Interviewer: The target is a YdhG-like domain-containing protein from Leucobacter.

Target sequence: MDEVVAYLDRFPAEVRARLEALRAMVRERCPLAVESVSYGLIGYKLGGRPLIYLGGFKNHIGLYATPVGHEAFAAEFAAYKQGKGSVQFPLSEPLPTDLIARVIAHRVEAVSEELPAIGRPATGALAEIGVTRAGQLADYSEKELLALHGVGQKAIRLLREAGVRLRDD

Starting minibinder: SNEDRLAEIFIFYDALIELIDEDDEERVEQAFDDMDEDELDIFLFALSYILNNEKLSEDFADMLEEQLEKLERLR

The two are predicted to dock like this:
């Protein structure tokens, strides 16, 4: 049985439906994110970096957008119970889907804007041509990047796994 | 990176506290089973922090210490 299906099977329909809705929202906004069950949560990583996590509980849904992500939405999360890198959405209320969608989009942009961990030689080579943010790579093809000394196939694979768009994409 | 690792530590810390608050010992234990090597350091730090900084029932403290000992044997 798929580990995520097994995770979902433990919950009542009300909790499962909310988790499935959130899963769909993450997949729609970040189709390259890798989904797994980690830390007792449904976790999403982009290029090996933590993106967002979802949890089912008796009386709430947990959203775990990292401490940096939660700091960015501190004012809007103030109405909810929070942890160090989490916010709780009670089952007694509908999910604030517009807020959650903005949190997901913000996390995707933040992880996508930071250059992923692609190795020091590749990072240095990109810096030499003025590329310090992932969004700048949309102006370059895979072939152009491979022509840089220090950028190899592994670096390209890591960029693609992180969801970085290149010009030929 | 250290920032990414710290983020995962706090995520796991929050998830464990929420399960402890629900008195759900089975889910706490299940979260520890099938842990891979990448999760080991995160779990050890989060678990040690919880044991040192939270008021826990005797039963949960005993269970968490048992999981800590299992993980230290795997290292």
């Amino acid at each position: 049985m798929d580990e995520v299906v097994a995770y979902l099977d433990r919950f009542p329909a009300e909790v499962r439906a909310r988790l499935e809705a959130l899963r769909a929202m993450v997949r729609e906004r970040c189709p390259l994110a890798v989904e797994s069950v980690s830390y007792g949560l449904i976790g999403y990583k982009l290029g090996g970096r933590p993106l967002i996590y979802l949890g089912g509980f008796k009386n709430h849904i947990g959203l775990y957008a990292t401490p940096v992500g939660h700091e960015a939405f501190a004012a809007e999360f103030a109405a909810y119970k929070q942890g160090k890198g989490s916010v709780q959405f009670p089952l007694s209320e509908p999910l604030p889907t517009d807020l959650i969608a903005r949190v997901i989009a913000h996390r995707v942009e933040a992880v996508s804007e930071e250059l992923p961990a692609i190795g020091r030689p590749a990072t240095g080579a990109l810096a030499e041509i003025g590329v310090t943010r992932a969004g700048q790579l949309a102006d370059y093809s895979e072939k152009e990047l491979l022509a840089l000394h220090g950028v190899g196939q592994k670096a390209i694979r890591l960029l693609r796994e992180a969801g970085v768009r290149l010009r030929d994409d | 990176s250290n920032e990414d690792r710290l983020a995962e530590i706090f995520i796991f810390y929050d998830a464990l506290i929420e399960l402890i608050d629900e008195d759900d010992e089975e889910r706490v234990e299940q979260a520890f089973d099938d842990m891979d090597e990448d999760e080991l350091d995160i779990f050890l730090f989060a678990l040690s922090y919880i044991l040192n900084n939270e008021k826990l029932s005797e039963d949960f403290a005993d269970m968490l210490e048992e999981q800590l000992e299992k993980l230290e044997r795997l290292r």

All structures and binding outcomes here are predictions from a modelled interface, not measurements.

The first trial changes binder Glu8 to Leu and Asp14 to Tyr. What happens?

Designer: Glu8 forms a salt bridge with target Lys45 and hydrogen bonds with Tyr39 and Tyr53, while Asp14 hydrogen-bonds to the target's Lys84–Ser86 loop. The variant is predicted to bind far worse. Leu8 loses those polar links, and Tyr14 keeps only the bond to the Lys84 backbone. Either loss could be responsible.

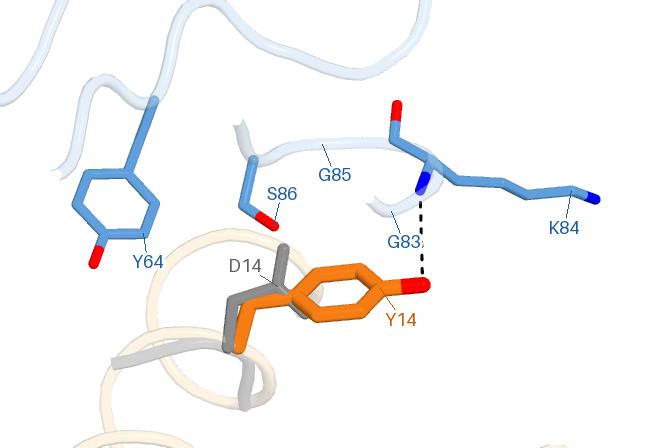
Binder Asp14 to Tyr beside target Tyr64 and Gly83–Ser86, with the old side chain gray, the new one orange and target residues blue. The close-ups each come from a single predicted structure, whose polar contacts are dashed; a bond that most other predictions lack is treated as absent in the text.

Interviewer: Back on the starting design, what about Ala15 to Gly and Ala31 to Val?

Designer: Ala15 rests against target Leu41 and Tyr64, and Ala31 grazes Tyr39 and Gly40. This is a better predicted binder and becomes the parent. Gly15 makes little contact, but Val31 settles against target Tyr39. Covering that ring may explain the gain, though neither change is tested alone.

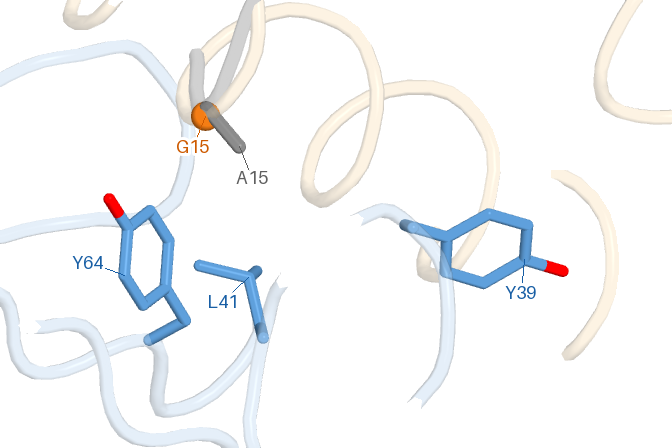
Binder Ala15 to Gly near target Tyr39, Leu41 and Tyr64.

Interviewer: How do binder Tyr13 to Glu and Glu22 to Asp fare?

Designer: Tyr13 lies against target Lys84, and Glu22 touches Phe57 and hydrogen-bonds to Lys58. The modelled interaction gets much weaker. Glu13 gains a salt bridge to Lys84, but binder Asp14 and Tyr49 stop packing against that lysine, and Asp22 loses target Phe57. The new charge pair apparently cannot replace the lost packing.

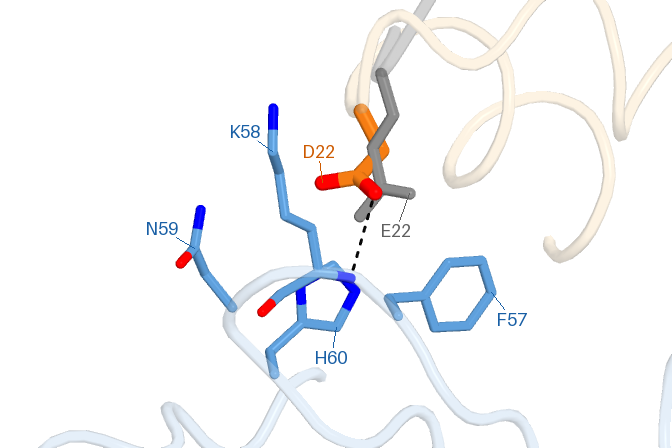
Binder Glu22 to Asp beside target Phe57, Lys58, Asn59 and His60.

Interviewer: And binder Arg27 to Leu with Glu39 to Val?

Designer: Arg27 hydrogen-bonds to target Tyr7 and the Gly56 backbone and touches Arg10 and Phe11. Glu39 contacts target Tyr39. Predicted binding is about unchanged, so the parent stays. Leu27 touches only Arg10, and Val39 hardly reaches Tyr39, which binder Phe43 now meets. That contact, or relief of repulsion between the arginines, may offset the lost bonds.

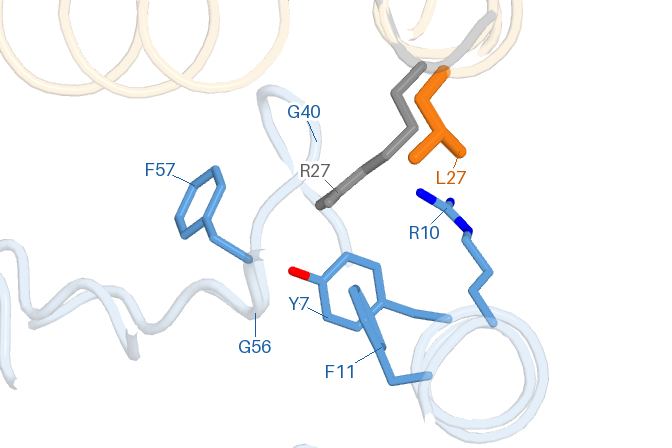
Binder Arg27 to Leu near target Tyr7, Arg10, Phe11 and Gly56.

Interviewer: What follows from binder Asp14 to Asn and Glu22 to Leu?

Designer: Asp14 bonds along the target's Lys84–Ser86 loop, and Glu22 to the Lys58 backbone. The variant performs about like the parent in silico and is not kept. Of those bonds, only the one to Lys84 survives. Leu22 lies against target Phe57, and binder Glu18 and Phe43 gain packing on target tyrosines, which perhaps compensates.

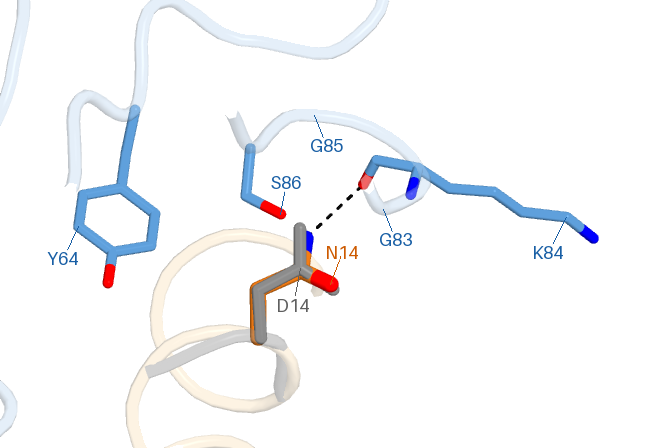
Binder Asp14 to Asn beside target Tyr64 and Gly83–Ser86.

Interviewer: What about binder Glu18 to Asp and Glu22 to Asp?

Designer: Glu18 hydrogen-bonds to target His60 and Tyr64, while Glu22 sits against Phe57 and Lys58. The pair outperforms the parent in silico and is carried forward. Asp18 bonds to target Tyr64 and Gln88, Asp22 still holds Lys58, and binder Asp21 gains a salt bridge to target Lys81. Shorter acids may seat this end of the first helix better. The result also casts suspicion on Glu13 in the earlier trial with Asp22.

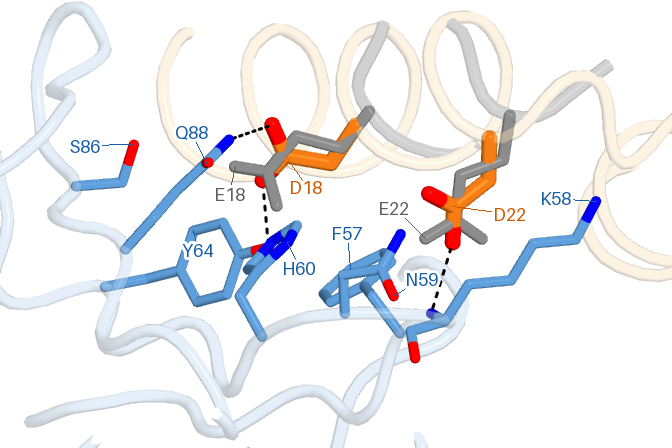
Binder Glu18 to Asp and Glu22 to Asp near target Phe57, Lys58, His60, Tyr64 and Gln88.

Interviewer: On that parent, how do Tyr13 to Gln and Asp14 to Leu do?

Designer: Both original residues touch target Lys84, and Asp14 bonds to its loop. The result is a poorer predicted binder. Gln13 finds no lasting contact, and Leu14 sits against the loop without hydrogen bonds. The backbone there probably prefers a polar partner.

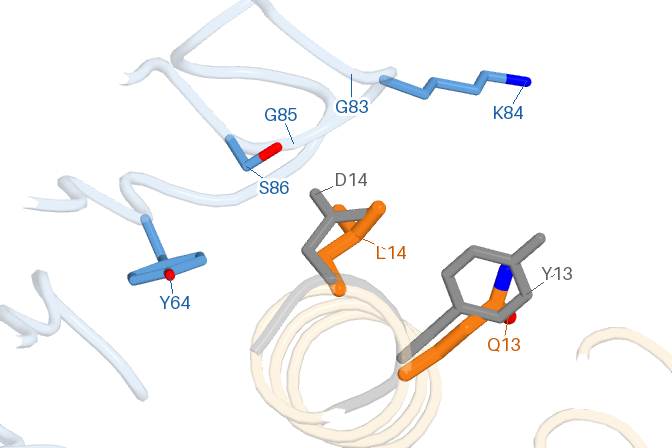
Binder Tyr13 to Gln and Asp14 to Leu beside target Tyr64 and Gly83–Ser86.

Interviewer: And binder Asp18 to Lys with Arg27 to Lys?

Designer: Asp18 bonds to target Tyr64 and Gln88, and Arg27 to Tyr7 and Gly56. This variant is predicted to bind far worse. Its placement on the target is too uncertain for contacts to explain why, although a charge reversal near target Lys81 is a plausible problem.

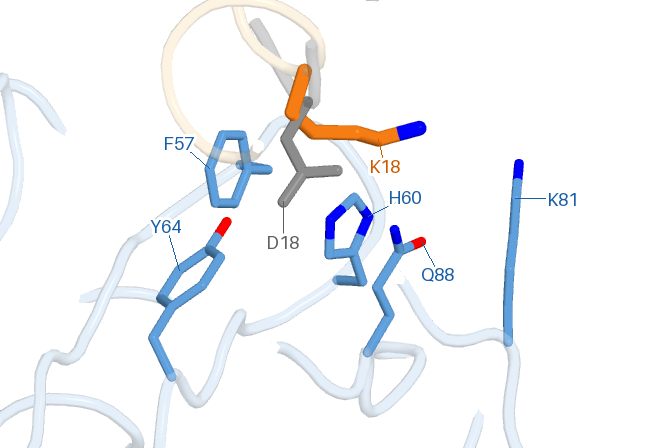
Binder Asp18 to Lys with target Phe57, His60, Tyr64, Lys81 and Gln88.

Interviewer: What comes of binder Asp34 to Glu and Glu39 to Gln?

Designer: Asp34 has no stable target contact, and Glu39 leans on target Tyr39. The modelled interaction gets stronger, making this the parent. Glu34 still has no steady partner, while Gln39 keeps Tyr39 and adds a hydrogen bond to target Ser38. That bond may help, but a contribution from Glu34 cannot be excluded.

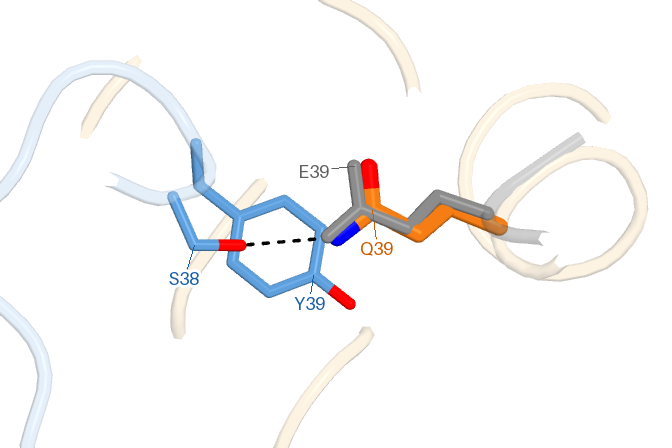
Binder Glu39 to Gln beside target Ser38 and Tyr39.

Interviewer: How about binder Leu19 to Asp and Ile42 to Val?

Designer: Leu19 touches target Phe57, and Ile42 touches target Tyr39. The variant underperforms in silico. Both contacts persist and new polar links appear elsewhere, but binder Arg27 loses its bond to target Tyr7. A charged aspartate and a smaller valine probably cover the aromatic rings less well.

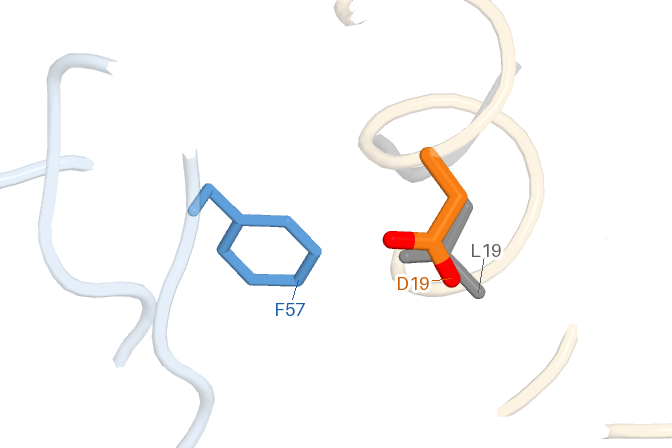
Binder Leu19 to Asp beside target Phe57.

Interviewer: What do binder Asp4 to Glu and Ile42 to Met do?

Designer: Asp4 forms a salt bridge with target Arg49 and touches Pro50, while Ile42 meets Tyr39. They give a much poorer predicted binder. Glu4 loses the bridge and approaches the like charge of target Glu114. Met42 and binder Phe43 lose Tyr39, and binder Gln39 loses its Ser38 bond. Side-chain shape seems to matter even when the chemistry is conserved.

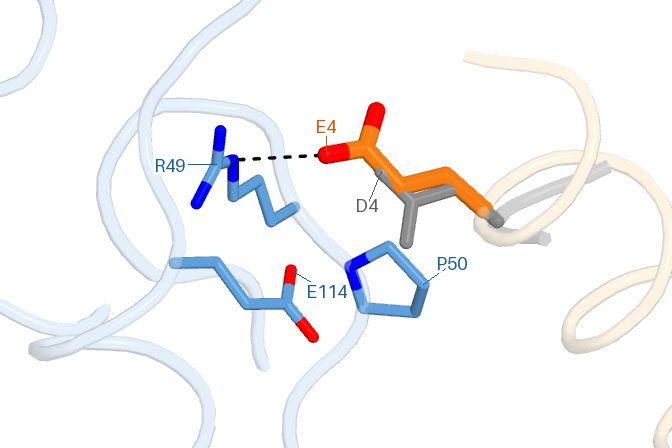
Binder Asp4 to Glu near target Arg49, Pro50 and Glu114.

Interviewer: And binder Asp4 to Tyr with Asp14 to Leu?

Designer: These aspartates hold target Arg49 and the Lys84–Ser86 loop, respectively. The modelled interaction gets far weaker. Tyr4 bonds to the backbone of target Ala117, but the salt bridge and loop bonds vanish. The binder shifts, and its Glu8 trades target Tyr39 for Tyr53. The two acids probably help position the helix.

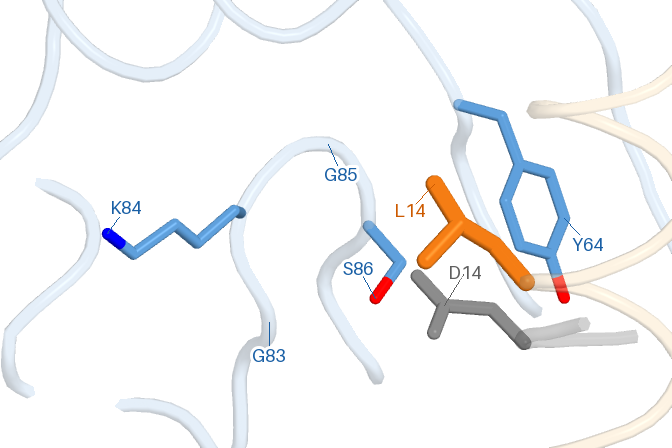
Binder Asp14 to Leu beside target Tyr64 and Gly83–Ser86.

Interviewer: What happens with binder Phe10 to Met and Asp14 to Asn?

Designer: Phe10 lies against target Pro67 and Lys84, next to the loop that Asp14 holds. The variant is predicted to bind worse. Met10 keeps only Pro67, Asn14 bonds only to the Lys84 backbone, and binder Tyr13 loses that lysine. Since Asn14 was tolerated alongside Leu22, lost aromatic packing may be the cause, unless Leu22 masked a cost.

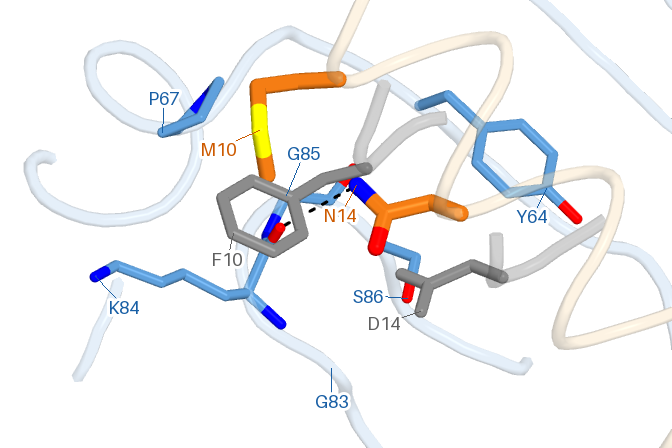
Binder Phe10 to Met and Asp14 to Asn near target Tyr64, Pro67 and Gly83–Ser86.

Interviewer: How do binder Phe12 to Asn and Arg27 to His fare?

Designer: Phe12 contacts target Tyr39, and Arg27 bonds to Tyr7 and Gly56. The pair underperforms by a wide margin in silico. Asn12 still touches Tyr39, but binder Glu8 loses it. His27 meets target Phe11 and Phe57 without hydrogen bonds. The Leu27 variant lacked those bonds at no net cost, so disruption around Tyr39 seems the likelier explanation.

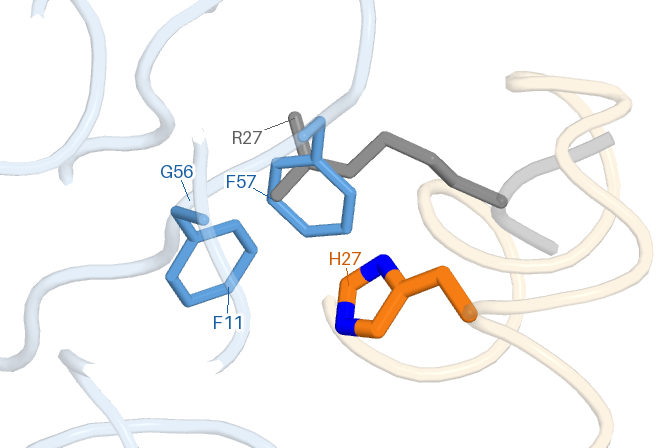
Binder Arg27 to His near target Phe11, Gly56 and Phe57, with the old binder overlaid on the new pose.

Interviewer: What about binder Ala7 to Gln and Arg27 to Lys?

Designer: Ala7 sits against target Thr66, and Arg27 reaches Tyr7, Arg10, Phe11 and Gly56. This is a poorer predicted binder. Gln7 adds no new partner, and Lys27 touches only Arg10. Lysine may keep arginine's repulsion without its compensating bonds, though the bulkier Gln7 could also contribute.

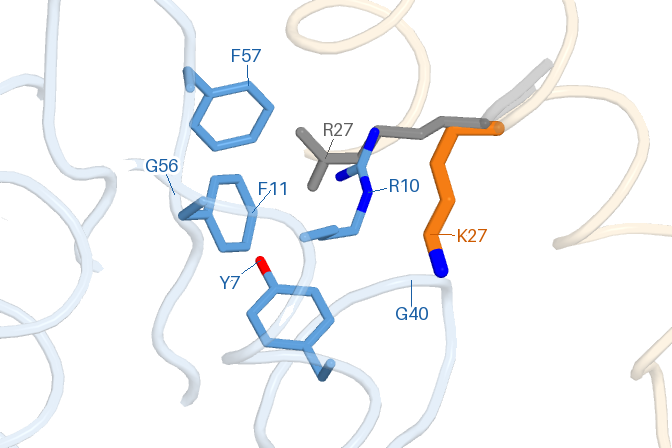
Binder Arg27 to Lys near target Tyr7, Arg10, Phe11 and Gly56.

Interviewer: Which design is best overall?

Designer: The one carrying Ala15 to Gly, Ala31 to Val, Glu18 to Asp, Glu22 to Asp, Asp34 to Glu and Glu39 to Gln. It is predicted to bind far better than the start, with a confidently modelled interface.

Final sequence: SNEDRLAEIFIFYDGLIDLIDDDDEERVEQVFDEMDEDQLDIFLFALSYILNNEKLSEDFADMLEEQLEKLERLR

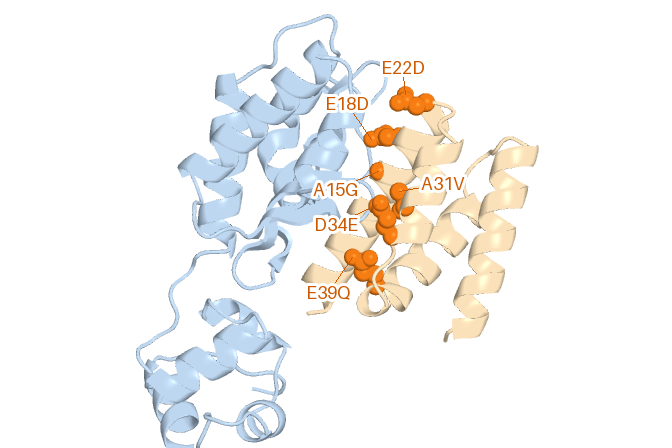
The final complex, with the target pale blue, the binder pale orange and side chains that differ from the start as orange spheres.

Interviewer: What does this target want from a binder?

Designer: The changes come in pairs, so preferences at single positions are inferences. The predictions favor a first helix with well-placed acids: Asp4 at target Arg49, Glu8 at Lys45 and Tyr39, Asp14 at the Lys84–Ser86 loop, Asp18 at Tyr64 and Gln88, and Asp22 at Lys58.

They also favor nonpolar cover. Binder Phe12, Val31, Ile42 and Phe43 surround target Tyr39, binder Leu19 covers target Phe57, and the rings of binder Phe10 and Tyr13 lie along target Lys84. Binder Gln39 adds a bond to target Ser38, and at binder position 27 arginine fits, with leucine apparently tolerated.

The predictions disfavor bulky hydrophobic residues at binder position 14, longer side chains at 4, lysines at 18 and 27, and replacing the aromatic or aliphatic cover with polar groups, even when a new salt bridge appears.